Designing a minibinder for an ECF sigma factor

The starting design is a 63-residue, three-helix minibinder that lies across a largely helical surface of its target, an ECF-subfamily RNA polymerase sigma-70 factor from Sphingobacteriaceae. All structures and binding effects here are computed predictions, not measurements.

Target: MDYQTLDEHELLALLRSDDQRAFDEIYARFHDFLFFYAYKLTQDESESRDILQALFVNLWTKRNELEIKGTILSYLHQGIKYGFLNEERRKTVVSKYKESLHKYLQEGYTHTEEAVFEKELIKRLRGLAEEMPGKSGQVFLMAHFDNLSISQIAELLDISEKTVRNLQSKAVKDVRLKLGLAIAIFLLIGANS

Starting design: SLSESDKAAFKRVYDMLRDASPEELREGLSIFGMDTPESYERFRRELEAFKARLRSYGVDTDQ

The predicted pose of the binder on its target:
């Protein structure tokens, strides 16, 4: 099974079934962005590492009771915010800067923000797939938006299942590269403005 | 100090941001409704700060 081509629903279902490789794939997809975001909040690499480690330990520990209503990214992004707030509460010294940041993070996080974030990512994902040359975009849309199986796609497009898997893998890679940039930009400037 | 693994993670994110074309930057900002003059100025400022931080750790920020 190629975990890199699985959608978030599939990854979460496997994760809830104690699948370590699904956990490793989630880590691989999001680690760099989340570590970067934690560093922007803490301005300290050791604290960032601790927050990120606690986040992923918690994800694994609570895997069987997870209720993720938005994207995995939105869920983990929220977890970084709460991990930062928890760590700052344990400290005896609270600066005026950190007090303002705590208030902002507590007030700025809403269910509505997660819904908007998810909606825009899905819209961009569809747009990226529509811009792909050849059949790779079509295969991606059929698999991820129309929920068609590999065999159904192969039949509809009159191509082999092997060809469908190759086109999907290529499309997933291309989409991730473009969405990764948008995510990096958002995390660089969006979370704290 | 950062581990080599942590430095590599930061470098991957930095390189992605540095290498963004003007069109790619506009598209990335637009996906979250941030295609505004203020966002471009903040992007430049925050990217330069990130670059300076990486250089302080000995990370190569050149192409």
């Amino acid at each position: 099974m190629d975990y890199q081509t699985l959608d978030e629903h599939e990854l979460l279902a496997l994760l809830r079934s104690d699948d370590q490789r699904a956990f490793d794939e989630i880590y691989a997809r999001f680690h760099d962005f989340l570590f970067f975001y934690a560093y922007k909040l803490t301005q300290d690499e050791s604290e960032s590492r601790d927050i990120l480690q606690a986040l992923f330990v918690n994800l694994w520990t609570k895997r069987n009771e997870l209720e993720i209503k938005g994207t995995i990214l939105s869920y983990l992004h929220q977890g970084i915010k709460y991990g930062f707030l928890n760590e700052e509460r344990r400290k005896t010294v609270v600066s005026k800067y950190k007090e303002s940041l705590h208030k902002y993070l507590q007030e700025g996080y809403t269910h509505t923000e997660e819904a908007v974030f998810e909606k825009e990512l899905i819209k961009r994902l569809r747009g990226l797939a529509e811009e792909m040359p050849g059949k790779s975009g079509q295969v991606f849309l059929m698999a991820h938006f129309d929920n068609l199986s590999i065999s159904q796609i192969a039949e509809l497009l009159d191509i082999s299942e092997k060809t469908v898997r190759n086109l999907q893998s290529k499309a997933v890679k291309d989409v991730r590269l473009k969405l990764g940039l948008a995510i990096a930009i958002f995390l660089l400037i969006g979370a704290n403005s | 100090s950062l581990s080599e693994s942590d430095k590599a993670a930061f470098k991957r994110v930095y390189d992605m941001l540095r290498d963004a074309s003007p069109e790619e930057l506009r598209e990335g900002l637009s996906i979250f409704g941030m295609d505004t003059p203020e966002s471009y100025e903040r992007f430049r400022r925050e990217l330069e700060a990130f670059k300076a931080r990486l250089r302080s750790y000995g990370v190569d920020t050149d192409q």

On binder helix 1, F10 rests against the target's aromatic F35, F36 and Y39, while D6 and R12 form salt bridges with target R49 and D32, respectively. Helix 2 covers a hydrophobic stretch including target A182, I185 and F186. Helix 3 reaches both regions. Each candidate modifies the template, the best design so far. Residues belong to the binder unless marked as the target's.

1. Q: Would you expect R12T, L25F and I31Q to destabilise the complex? A: Yes, it is likely destabilised. In the template, R12 pairs with target D32, L25 touches target I185, and I31 meets target L121, R124 and A182. The candidate cannot be placed reliably, but losing a charge pair and making a hydrophobic contact polar are plausible costs.

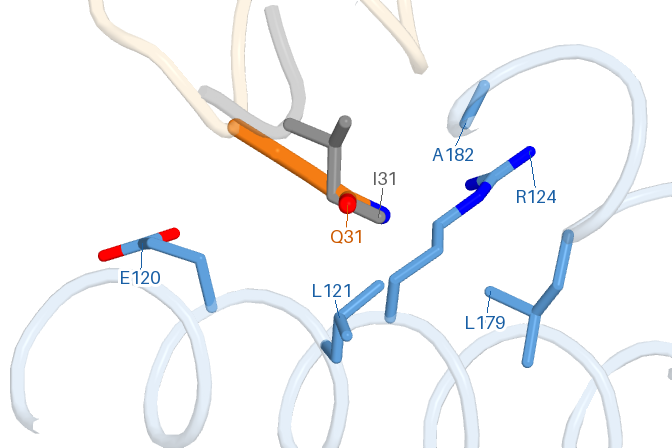
I31Q, overlaid on the template's pose near target L121, R124 and A182, with the old side chain gray, the new one orange and target residues blue. Throughout, dashed lines are the polar contacts of just the one model drawn; the description keeps to bonds found in a majority of the models.

2. Q: Is the R53L candidate predicted to bind more strongly? A: No, it appears to bind more weakly. R53, on helix 3, lies against target Y39 and hydrogen-bonds to it. Leucine's side chain cannot form that bond, which may matter, though the new binding arrangement is uncertain.

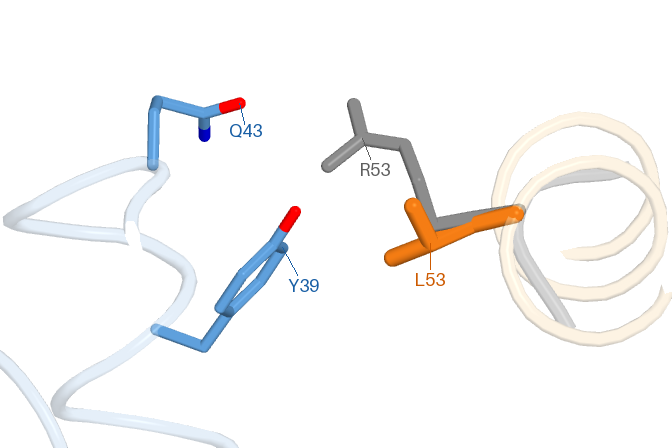
R53L beside target Y39 and Q43.

3. Q: Which better describes the D6S, F50M candidate: a stronger binder than the template, or a weaker one? A: A stronger one, by prediction, and it becomes the template. S6 trades the salt bridge to target R49 for a hydrogen bond to target E45, which S3 now bonds to as well. Removing a negative charge near that glutamate may help. M50 keeps the contact with target F36, while E46 and Y57 lose their bonds to target K40 and E45. Neither replacement can take sole credit.

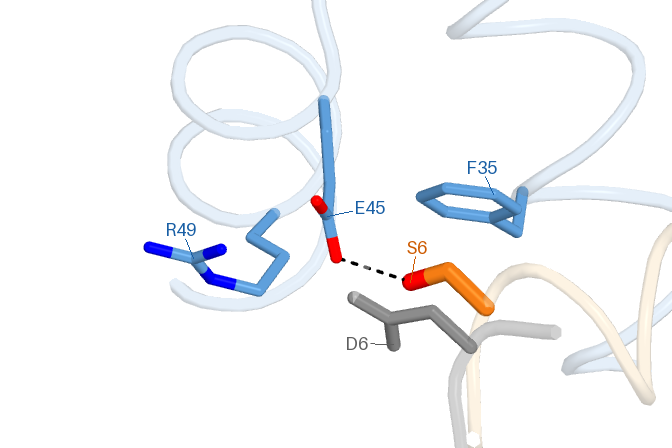
D6S among target F35, E45 and R49.

4. Q: Would you expect L17M to destabilise the complex? A: Yes, that is the prediction. L17, on helix 1, touches target A184, I185 and L188. Methionine reaches target F36 but leaves target I185, suggesting that the flexible chain fits less well in these surroundings.

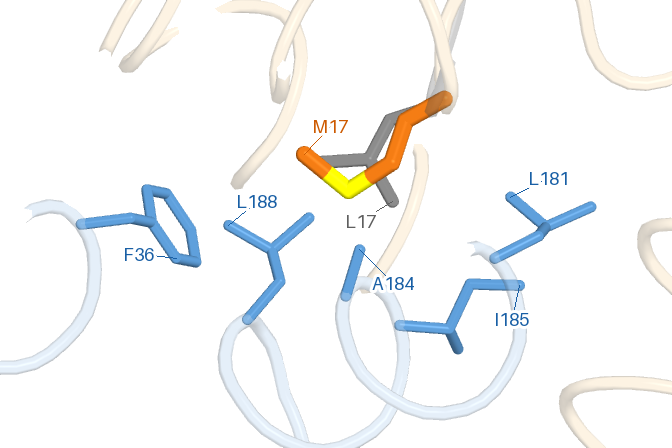
L17M with target F36, A184, I185 and L188.

5. Q: Is the A9Y, F32I candidate predicted to bind more strongly? A: No, its modelled binding is weaker. Y9 extends from target D32 to target H31 and F35. On helix 2, I32 gains target I185 and loses target E120, while R53 loses its hydrogen bond to target Y39. The added contacts may not repay the loss of a ring beside target F117 and F186.

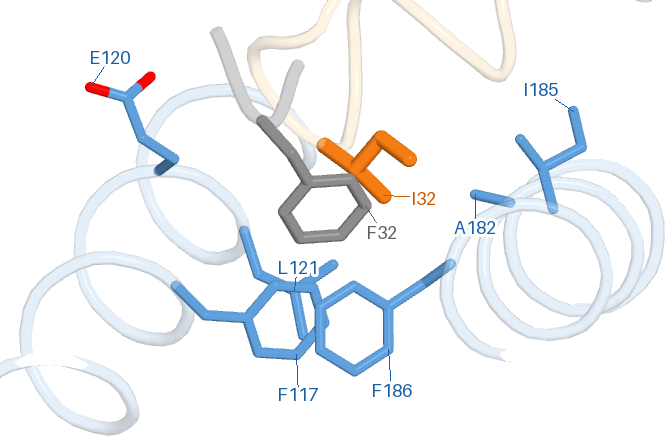
F32I near target F117, E120, I185 and F186.

6. Q: Do R12L and E46N make a stronger binder or a weaker one? A: A far weaker one, by prediction. R12L removes the salt bridge to target D32, and E46N shortens and neutralises a helix 3 side chain lying against target L188 and I189. No dependable structure emerges, and either change could be responsible.

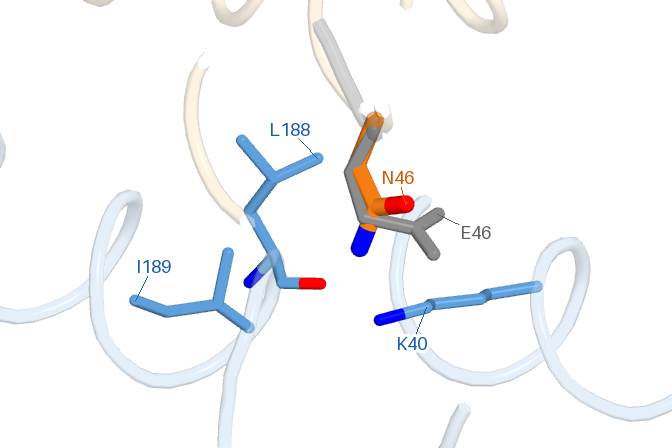
E46N, overlaid on the template's pose near target K40, L188 and I189.

7. Q: Would you expect A9M and F10S to destabilise the complex? A: Yes, it is likely less stable. M9 adds contact with target H31, but S10 only grazes target F35, where F10 pressed against target F36 and Y39. A small polar residue probably leaves this aromatic patch poorly covered.

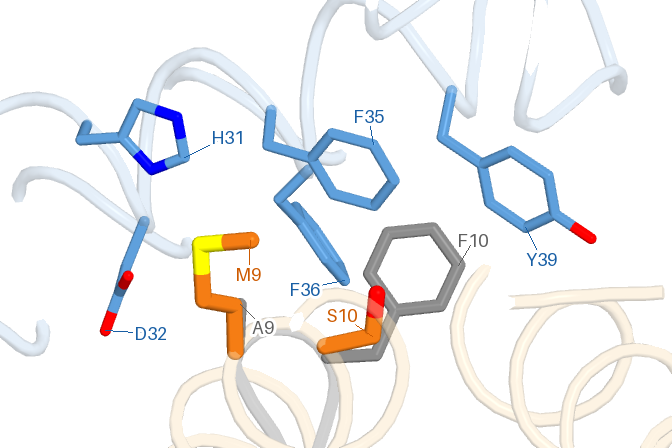
A9M and F10S facing target H31, D32, F35, F36 and Y39.

8. Q: Is the E27R, L47A candidate predicted to bind more strongly? A: No, it is expected to bind more weakly. E27, on helix 2, pairs with target R124. R27 pairs with target E131 instead, but lies near the positive target R124 and K178, which may repel it. Position 47 has only marginal contact with target L188 before and after.

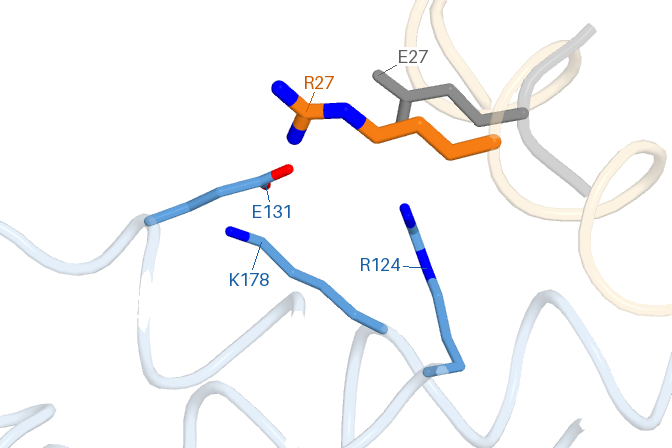
E27R among target R124, E131 and K178.

9. Q: Which describes the E46R, M50R candidate: stronger than the template, or weaker? A: Much weaker in the calculation, with no trustworthy placement. The original residues touch target L188, I189 and F36. Two positive charges plausibly suit this hydrophobic surface poorly, especially with target K40 nearby.

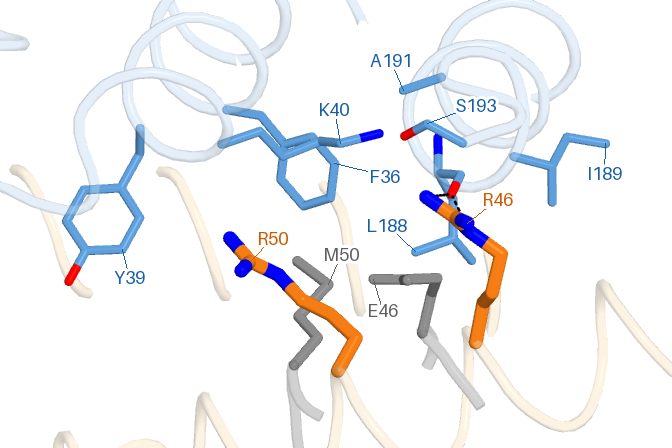
E46R and M50R near target F36, K40, L188 and I189.

10. Q: Would you expect Y57W to destabilise the complex? A: No, predicted stability stays about the same, and the template keeps Y57. On helix 3, tryptophan exchanges a hydrogen bond to target Y39 for packing against it, apparently an even trade.

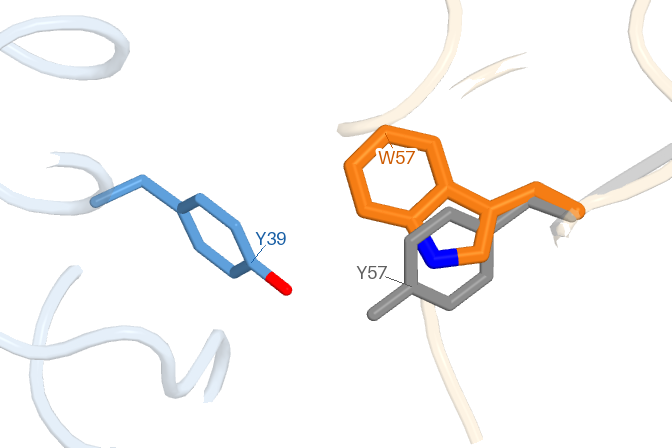
Y57W beside target Y39.

11. Q: Is the F10L candidate predicted to bind more strongly? A: Yes, it appears to, and it becomes the template. L10 keeps target F36 and Y39 and adds target F35. Meanwhile, L17 reaches target F36 and E46 regains its salt bridge to target K40. A smaller hydrophobic side chain may nestle better among the rings.

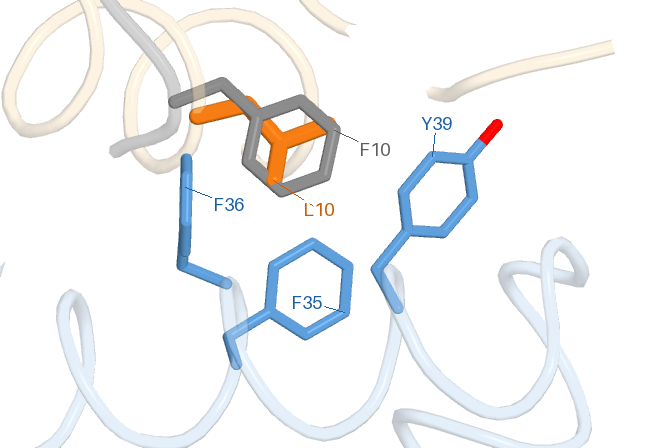
F10L against target F35, F36 and Y39.

12. Q: Do R12H and M16Y give a stronger binder or a weaker one? A: A weaker one, as modelled. H12 hydrogen-bonds to target D32 in place of the salt bridge, while Y16 retains target F33, G180 and L181. Histidine's usual lack of charge or tyrosine's bulk could be the cost.

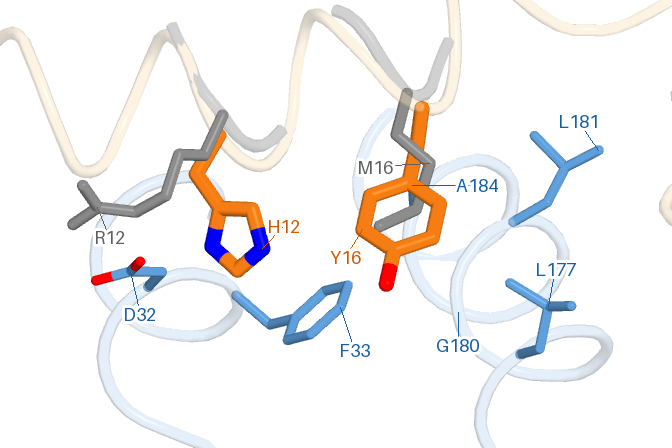
R12H and M16Y with target D32, F33, G180 and L181.

13. Q: Would you expect Y14K, L17W and R53M to destabilise the complex? A: Yes, the predicted loss is large, and the binder's position is unresolved. Y14 has no stable target contact, R53 leans on target Y39, and L17 sits among target F36, A184, I185 and L188. Tryptophan may overfill that space, though the other replacements could contribute.

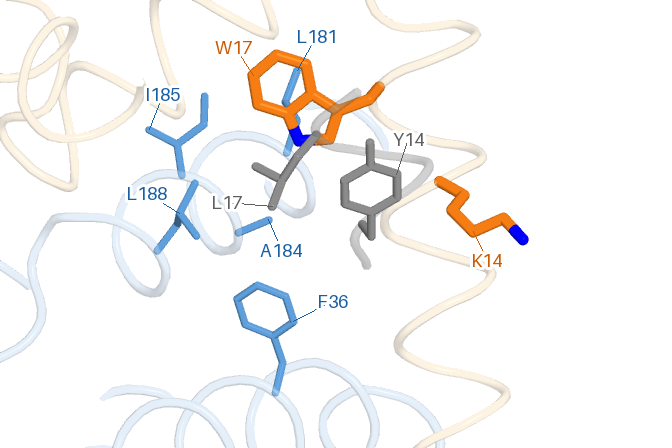
L17W and Y14K, overlaid on the template's pose with target F36, A184, I185 and L188.

14. Q: Is the V13L, A20I candidate predicted to bind more strongly? A: No, computed binding is far weaker. L13 still touches target D32, F33 and F36, and loop position 20 shifts from target L181 to target I185. M16 loses target F33 and L17 loses target F36, so the added bulk may push helix 1 out of register.

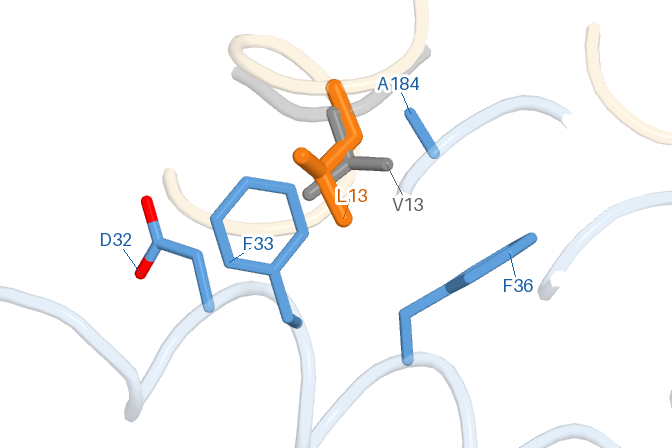
V13L beside target D32, F33, F36 and A184.

15. Q: Which describes the L17M, L25V, M34L candidate: stronger than the template, or weaker? A: Stronger, by prediction, and all three replacements carry forward. M17 keeps target F36, A184, L188 and, unlike in candidate 4, I185. V25 still meets target I185, while loop residue L34 loosens against target F186 and I189. These contacts do not explain the gain, but methionine's effect may depend on its neighbours.

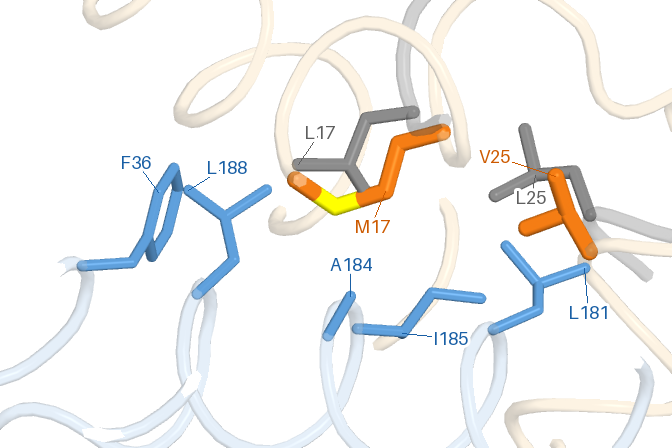
L17M and L25V near target F36, A184, I185 and L188.

16. Q: Would you expect L29M and R53Q to destabilise the complex? A: No, it is likely stabilised, and both are kept. On helix 2, M29 extends from target I185 to target I189. L34 settles against target F186 and I189, although M17 leaves target F36 and V25 leaves target I185. Q53 preserves the hydrogen bond that R53 makes to target Q43 in this template. Longer hydrophobic reach with a retained polar bond may account for the result.

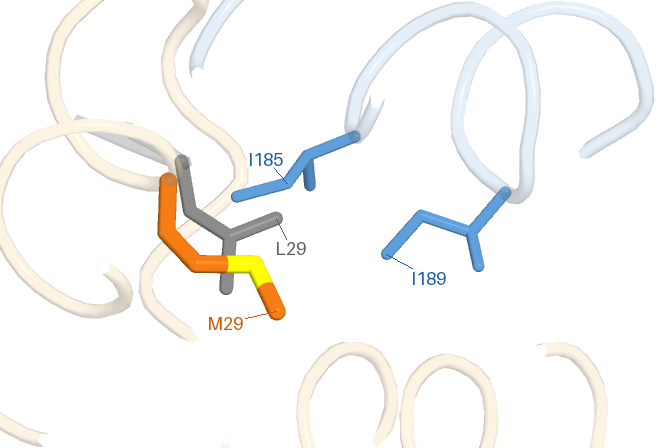
L29M beside target I185 and I189.

Candidate 16 is the best overall, predicted to bind far better than the start. It carries D6S, F10L, L17M, L25V, L29M, M34L, F50M and R53Q.

Final design: SLSESSKAALKRVYDMMRDASPEEVREGMSIFGLDTPESYERFRRELEAMKAQLRSYGVDTDQ

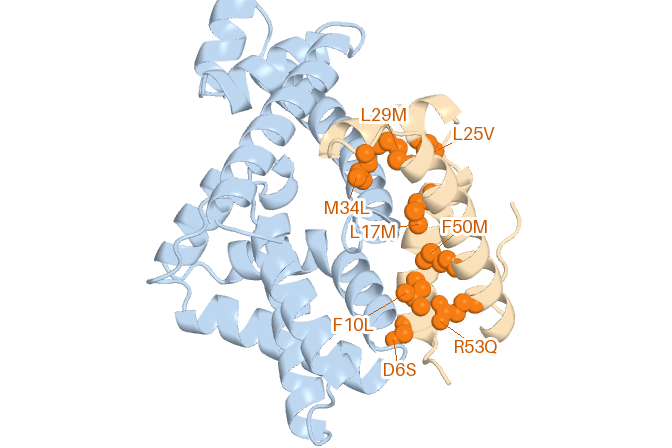
The final complex, with the target pale blue, the binder pale orange and side chains that differ from the start as orange spheres.

The predictions favor moderately sized hydrophobic side chains across both target patches. Against target F35, F36 and Y39, leucine at position 10 is the one improvement shown in isolation, with V13 and M50 alongside. Along target L181 to I189, the interface rests on M16, M17, M29, I31, F32, L34 and F43. Around the edges, the favored design has serines at 3 and 6 for target E45, arginine at 12 for target D32, and a hydrogen-bonding residue at 53 for target Q43.

The predictions argue against leucine at 53. Less certainly, because the replacements come in combinations, they also disfavor a small polar residue at 10, extra bulk at 13, 17 or 20, loss of the charge at 12 or the ring at 32, and positive charges at 27, 46 or 50.